User: The target is osmotically inducible protein C from Listeriaceae, and the binder is a nanobody.

Target: MELVKNGKVLELVHPNGNWTLIKEEGFSPVQITVAAVAACSGYVYQTLLEKKRIELNDITIHTDYEQDQESAVHVLTKINVTFTVDLVDKSNQAKAEKAVHLVKDACPVAKSLDPSIEINEIVVFK

Starting design: QVQLQESGGGLVQAGGSLRLSCATSTHTSSIQFMAWFRQAPGKEREFVAVLLKPGSLTDYANSVKNRFTISRDNAKNTVYLQMNSLKPEDTAVYYCAASSRAVTIGEAESYDNWGQGTQVTVSS

The predicted pose of the binder on its target:
């Protein structure tokens, strides 16, 4: 995996197109870290639902984050991951809500981060 | 358990603006969703807007998109509904609702706590 400098920005090299790692033109390094947690959490949640035989019509993931403005380097303090889910069978809603609480402990990306970072996984249904 | 109190309703001319407030009596971190619903005379209660308490996710009914804004002041435990470009069709009793559990957006039955409502009347 390679990063290259293009002008004043770093790009993550990929055959399908480089990723611009700056906030104004793409996503910053902090935003990529947050996106990695959200994506891992999304794959974990979908796998948990599949194992419980809960079918989805659709899933959308919203994520946001907070940084400590008082620290010298403004470390991440909070990552919120929200799954908006359209269930094929709405009678599975209670099971799907229960399953979301298992995501944090099954996500290797989330588990690899500093445990002081508060990570919230929430589901809402259509 | 959770007490919700709406305020800010009243009479306003079409094209006007109004801001509703919903104060909570508790600081419980278990509340995950705050929403506004409305009920016009002879109609069923309809969804207006929802806000997730953790983070910044919001959603709106199509009929109010770009005219209404749901927001929060966490220090005051208060959720707001800013209503701009009001129409006579917006006339209703507006209810604040909350849930500590996952909701189905737009389904009033998903919300387990309700305020008493505040009347909004938009004259032509």
């Amino acid at each position: 995996m390679e990063l290259v400098k293009n002008g004043k920005v770093l790009e993550l090299v990929h055959p399908n197109g480089n990723w611009t790692l700056i906030k104004e033109e793409g996503f910053s390094p902090v935003q990529i870290t947050v996106a990695a947690v959200a994506a891992c959490s999304g794959y974990v949640y979908q796998t948990l639902l599949e194992k419980k035989r809960i079918e989805l019509n659709d899933i959308t993931i919203h994520t946001d984050y907070e940084q400590d403005q008082e620290s010298a380097v403004h470390v991440l303090t909070k990552i919120n991951v929200t799954f908006t889910v359209d269930l094929v069978d709405k009678s599975n809603q209670a099971k799907a809500e229960k399953a979301v609480h298992l995501v944090k402990d099954a996500c290797p990306v989330a588990k690899s981060l500093d445990p002081s970072i508060e990570i919230n996984e929430i589901v809402v249904f259509k | 358990q959770v007490q919700l109190q709406e305020s800010g309703g009243g009479l306003v001319q079409a094209g006007g603006s109004l801001r509703l407030s919903c104060a909570t009596s508790t600081h419980t971190s278990s509340i995950q969703f705050m929403a506004w619903f409305r009920q016009a005379p002879g109609k069923e209660r309809e969804f207006v807007a929802v806000l997730l308490k953790p983070g910044s996710l919001t959603d709106y009914a199509n009929s109010v998109k770009n005219r209404f804004t749901i927001s929060r002041d966490n220090a005051k435990n208060t959720v707001y509904l800013q209503m701009n470009s009001l129409k006579p069709e917006d006339t209703a009793v507006y209810y604040c609702a909350a849930s500590s559990r996952a909701v189905t957006i737009g389904e009033a039955e998903s919300y387990d706590n309700w305020g008493q409502g505040t009347q909004v009347t938009v004259s032509s």

How does the starting design sit on the target?

Model: It has no reliably predicted position. All structures and binding effects here are computed, not measured, and may be mistaken. Numbering is sequential along each chain, not an antibody scheme.

User: Is T104N, in the binder's CDR3, predicted to hold the target more firmly than the starting design?

Model: No, less firmly. A longer amide replaces a small hydroxyl-bearing side chain, but neither design docks convincingly, so no contact explains the drop.

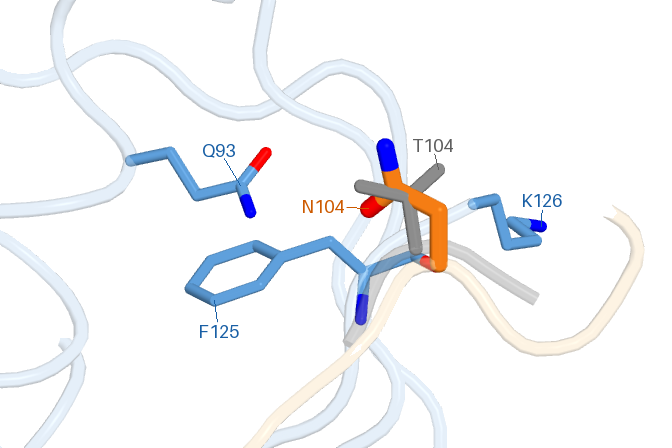
T104N near target Q93, F125 and K126, with the old side chain gray, the new one orange and target residues blue. These views use one predicted model apiece and draw its polar contacts as dashes; the description keeps to bonds found in a majority of the models.

User: Up, down or flat: how do P54R in CDR2 and R101Q in CDR3 together affect predicted binding?

Model: Down. The mutant moves a positive charge between loops and removes a rigid proline. Its placement stays uncertain, and neither substitution can be singled out.

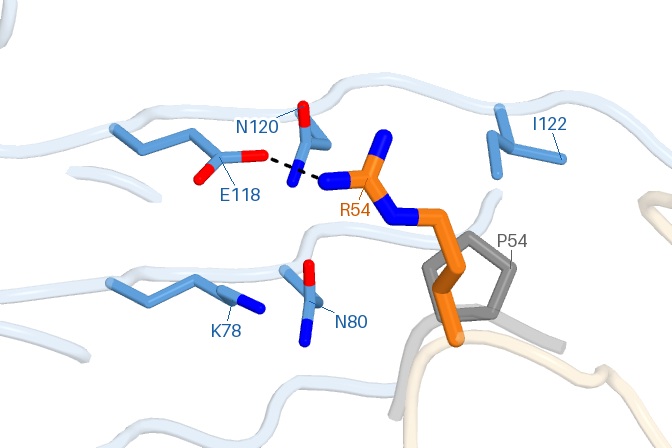
P54R near target K78, N80, E118, N120 and I122.

User: Would you expect T104S to help the binder engage the target?

Model: No, it should hinder engagement. Serine keeps the hydroxyl and drops the methyl, though there are no dependable contacts to show why that matters.

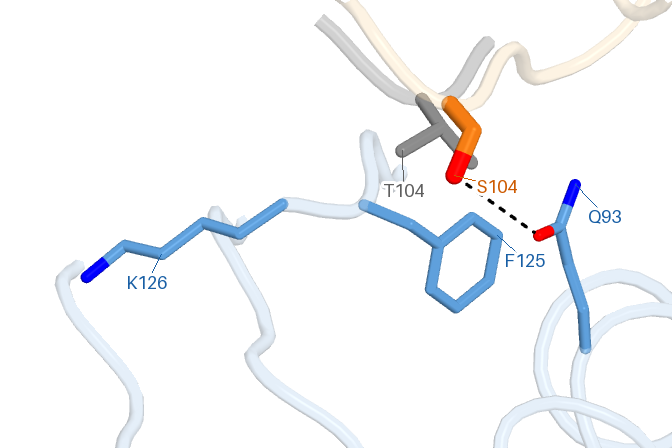
T104S near target Q93, F125 and K126.

User: Is the CDR2 mutant with G55R and L57T predicted to bind worse than the starting design?

Model: Yes, worse. It adds a bulky charged group and shrinks a hydrophobic one. With docking still unresolved, the cause is unclear.

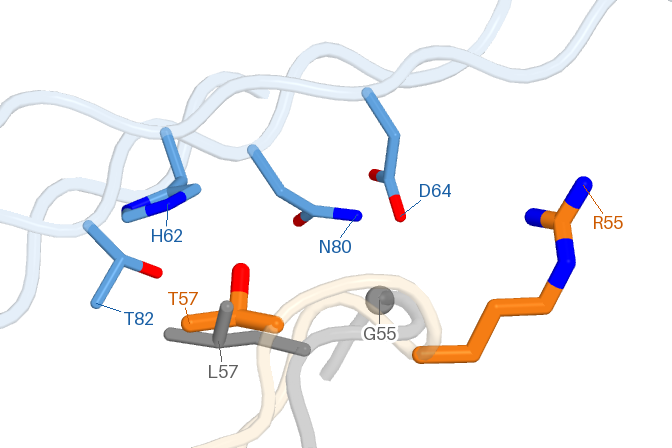
G55R and L57T near target H62, D64, N80 and T82.

User: Do P54N and T104V give a firmer predicted hold?

Model: No, a weaker one. CDR2 loses its proline and CDR3 a hydroxyl, again with no trustworthy interface to interpret. The starting design remains the current lead.

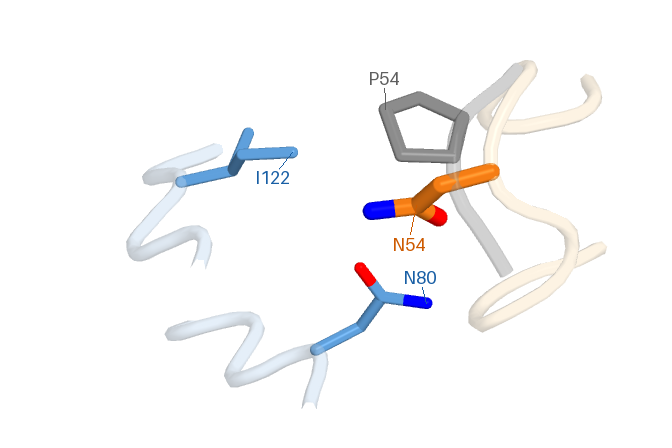
P54N near target N80 and I122.

User: Which way does G55S move predicted binding?

Model: Up. The binder now settles into a defined position, with S55 hydrogen bonding to D64 on a target strand. Glycine has no side chain to offer that carboxylate, and serine may also steady the loop. This mutant becomes the current lead.

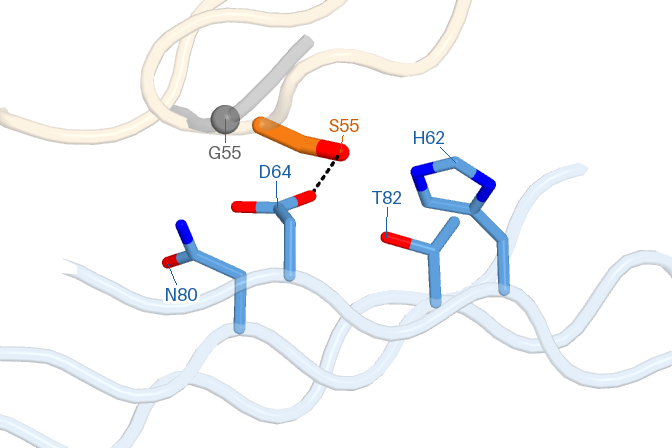
G55S near target H62, D64, N80 and T82.

User: Should L52F with S55V, both in CDR2, help engagement?

Model: No, it should hinder it badly, and the defined placement disappears. In the current lead, L52 rests against target T82 and I122, where phenylalanine may be too large. Valine cannot make the S55 side chain's hydrogen bond to target D64. Either change could be responsible.

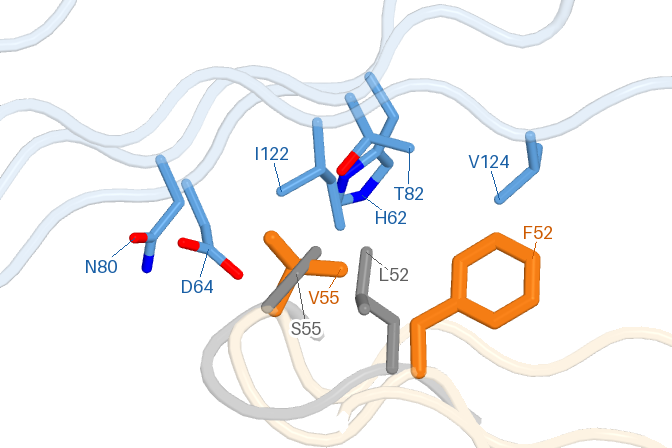
L52F and S55V near target H62, D64, N80, T82, I122 and V124.

User: Is S56T in CDR2 with E107D in CDR3 predicted to be worse than the current lead?

Model: No, it's better, and both substitutions carry forward. Like serine, T56 hydrogen bonds to target H62 and D64, lies against D64 and bonds to it through the backbone too. The shorter D107 loses the salt bridge E107 made with target K90 and finds no lasting partner. These contacts don't explain the gain, and neither substitution can take the credit alone.

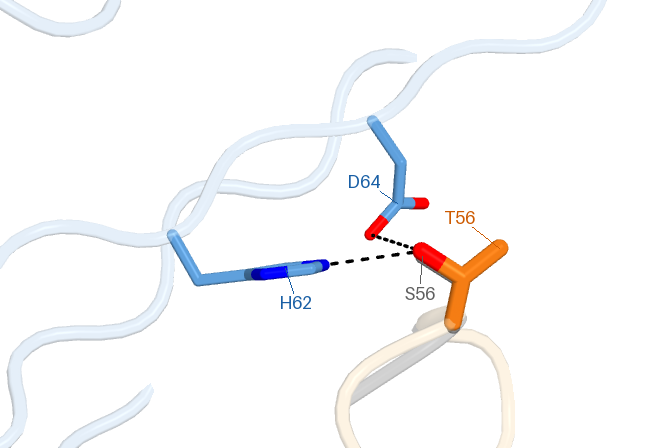
S56T near target H62 and D64.

User: Do T56L and R101Y leave the target more firmly bound in the prediction?

Model: No, far less firmly, with no reliable docking. Leucine lacks the hydroxyl that T56 offers target H62 and D64, and tyrosine lacks the charge for R101's salt bridge with E97 on a target helix. Both losses plausibly hurt, but their shares are unknown.

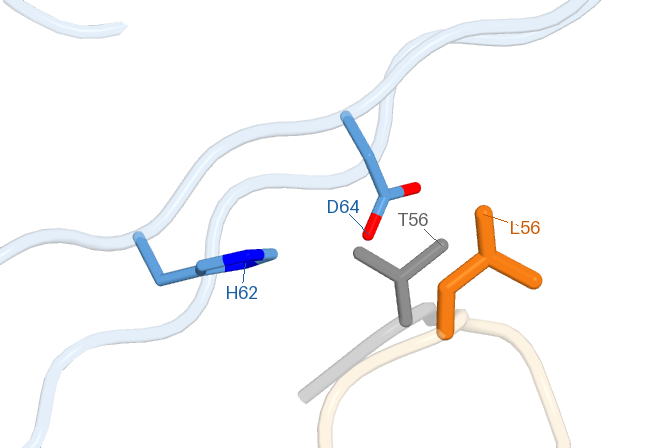
T56L near target H62 and D64.

User: Up, down or flat for predicted binding with L57R?

Model: Sharply down. L57 nestles against target H62 and T82 and makes a backbone hydrogen bond to H62, whereas the mutant has no settled position. A flexible, charged side chain probably suits this packing site poorly.

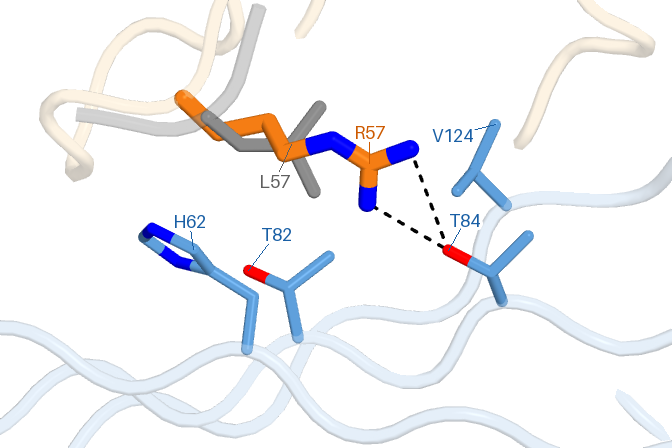
L57R near target H62, T82, T84 and V124.

User: Would you expect L57W to help?

Model: Yes, it should help. W57 keeps leucine's contacts with target H62 and T82, reaches V124 as well, and adds a hydrogen bond to T84. The broad ring and its NH seem to suit a strand surface that mixes nonpolar groups with hydroxyls. This is now the current lead.

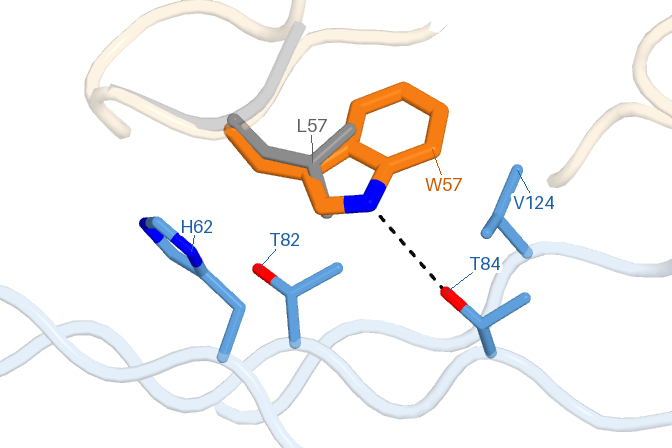
L57W near target H62, T82, T84 and V124.

User: Is S55P predicted to bind worse than the current lead?

Model: Yes, far worse, and its placement becomes uncertain. S55 hydrogen bonds to target D64 and touches N80. Proline has neither a hydroxyl nor a backbone NH to donate, and it may distort the loop.

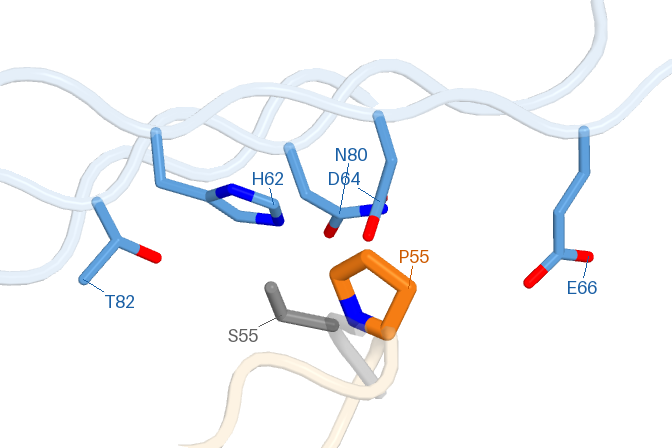
S55P near target H62, D64, E66, N80 and T82.

User: Does P54Q tighten the predicted grip?

Model: No, it holds about as firmly. P54 leans on target K78, while Q54 hydrogen bonds to K78 and makes a backbone hydrogen bond with N80. Those bonds may only offset the loss of proline's packing and rigidity. The current lead keeps P54.

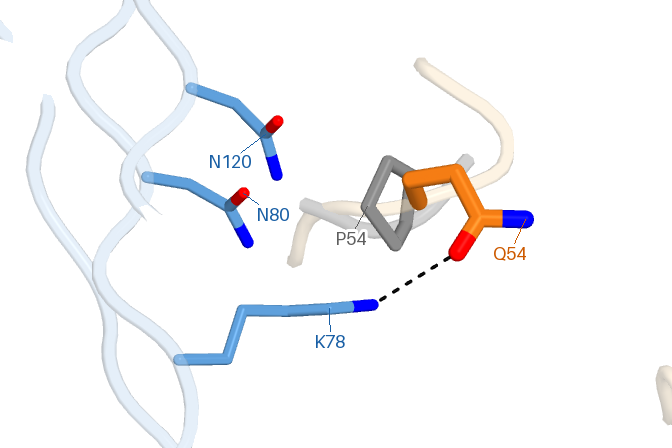
P54Q near target K78, N80 and N120.

User: How does predicted binding move with S55A and W57L?

Model: Steeply down, with no dependable docking. Leucine gives up tryptophan's reach to target T84 and V124, and alanine removes the hydroxyl facing D64. An earlier lead with L57 did dock, and it differs from this mutant only in having S55, which suggests that the hydroxyl matters for seating the binder.

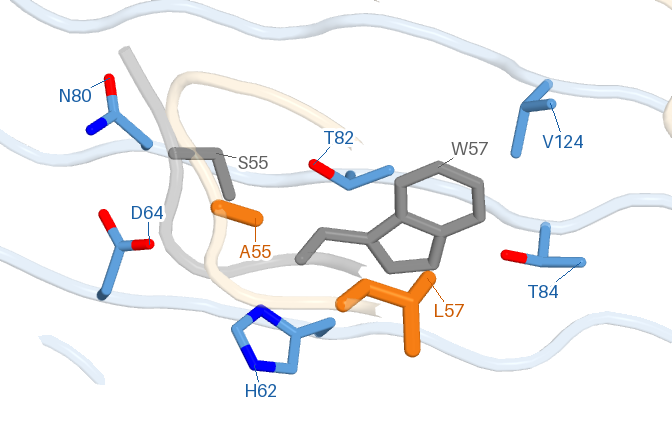
S55A and W57L near target H62, D64, N80, T82, T84 and V124.

User: Should A102H in CDR3 help the binder engage?

Model: No, it should hinder engagement greatly. A102 fits against target E97, V123 and F125, with a backbone hydrogen bond to E97. H102 retains only the packing against E97. The ring is probably too large for that space and displaces the loop.

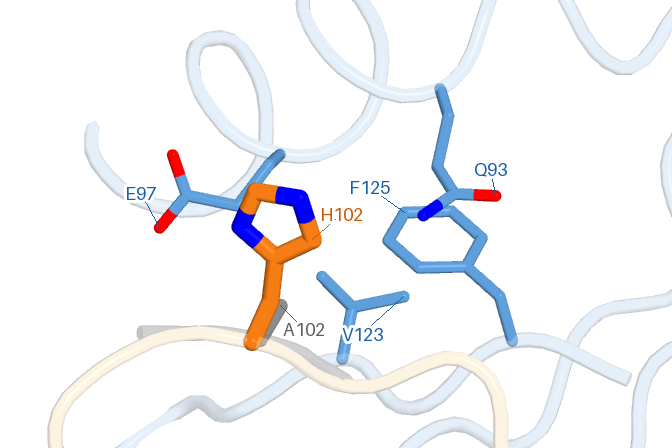
A102H near target Q93, E97, V123 and F125.

User: Which design comes out best overall?

Model: The one with G55S, S56T, L57W and E107D. It is predicted to bind far better than the start, with moderate confidence in its interface.

Final design: QVQLQESGGGLVQAGGSLRLSCATSTHTSSIQFMAWFRQAPGKEREFVAVLLKPSTWTDYANSVKNRFTISRDNAKNTVYLQMNSLKPEDTAVYYCAASSRAVTIGDAESYDNWGQGTQVTVSS

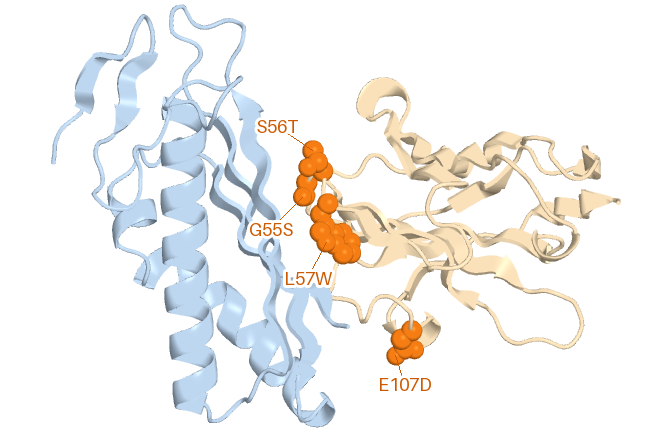
The final complex, with the target pale blue, the binder pale orange and side chains that differ from the start as orange spheres.

User: What does this target want from a binder?

Model: The predictions favor a CDR2 that meets the target's strands with hydroxyls and a broad ring: serine at 55 for target D64, threonine or serine at 56 for H62 and D64, and tryptophan at 57 across H62, T82, T84 and V124. Position 54 accepts proline or glutamine. Binder I31, F33 and L52 add hydrophobic cover over target I122, with F33 also reaching V124.

In CDR3, they favor a small residue at 102, beside R101's salt bridge to target E97. Binder V103 and I105 pair backbone to backbone with target F125, while T104 lies against F125 and hydrogen bonds to Q93. The salt bridge from binder position 107 appears dispensable.

The predictions argue against losing the hydroxyl at 55, placing arginine at 57 or crowding 102. Asparagine and serine at 104 also fare worse, though only in the starting design, and the evidence against L52F, T56L and replacing R101 comes solely from paired substitutions.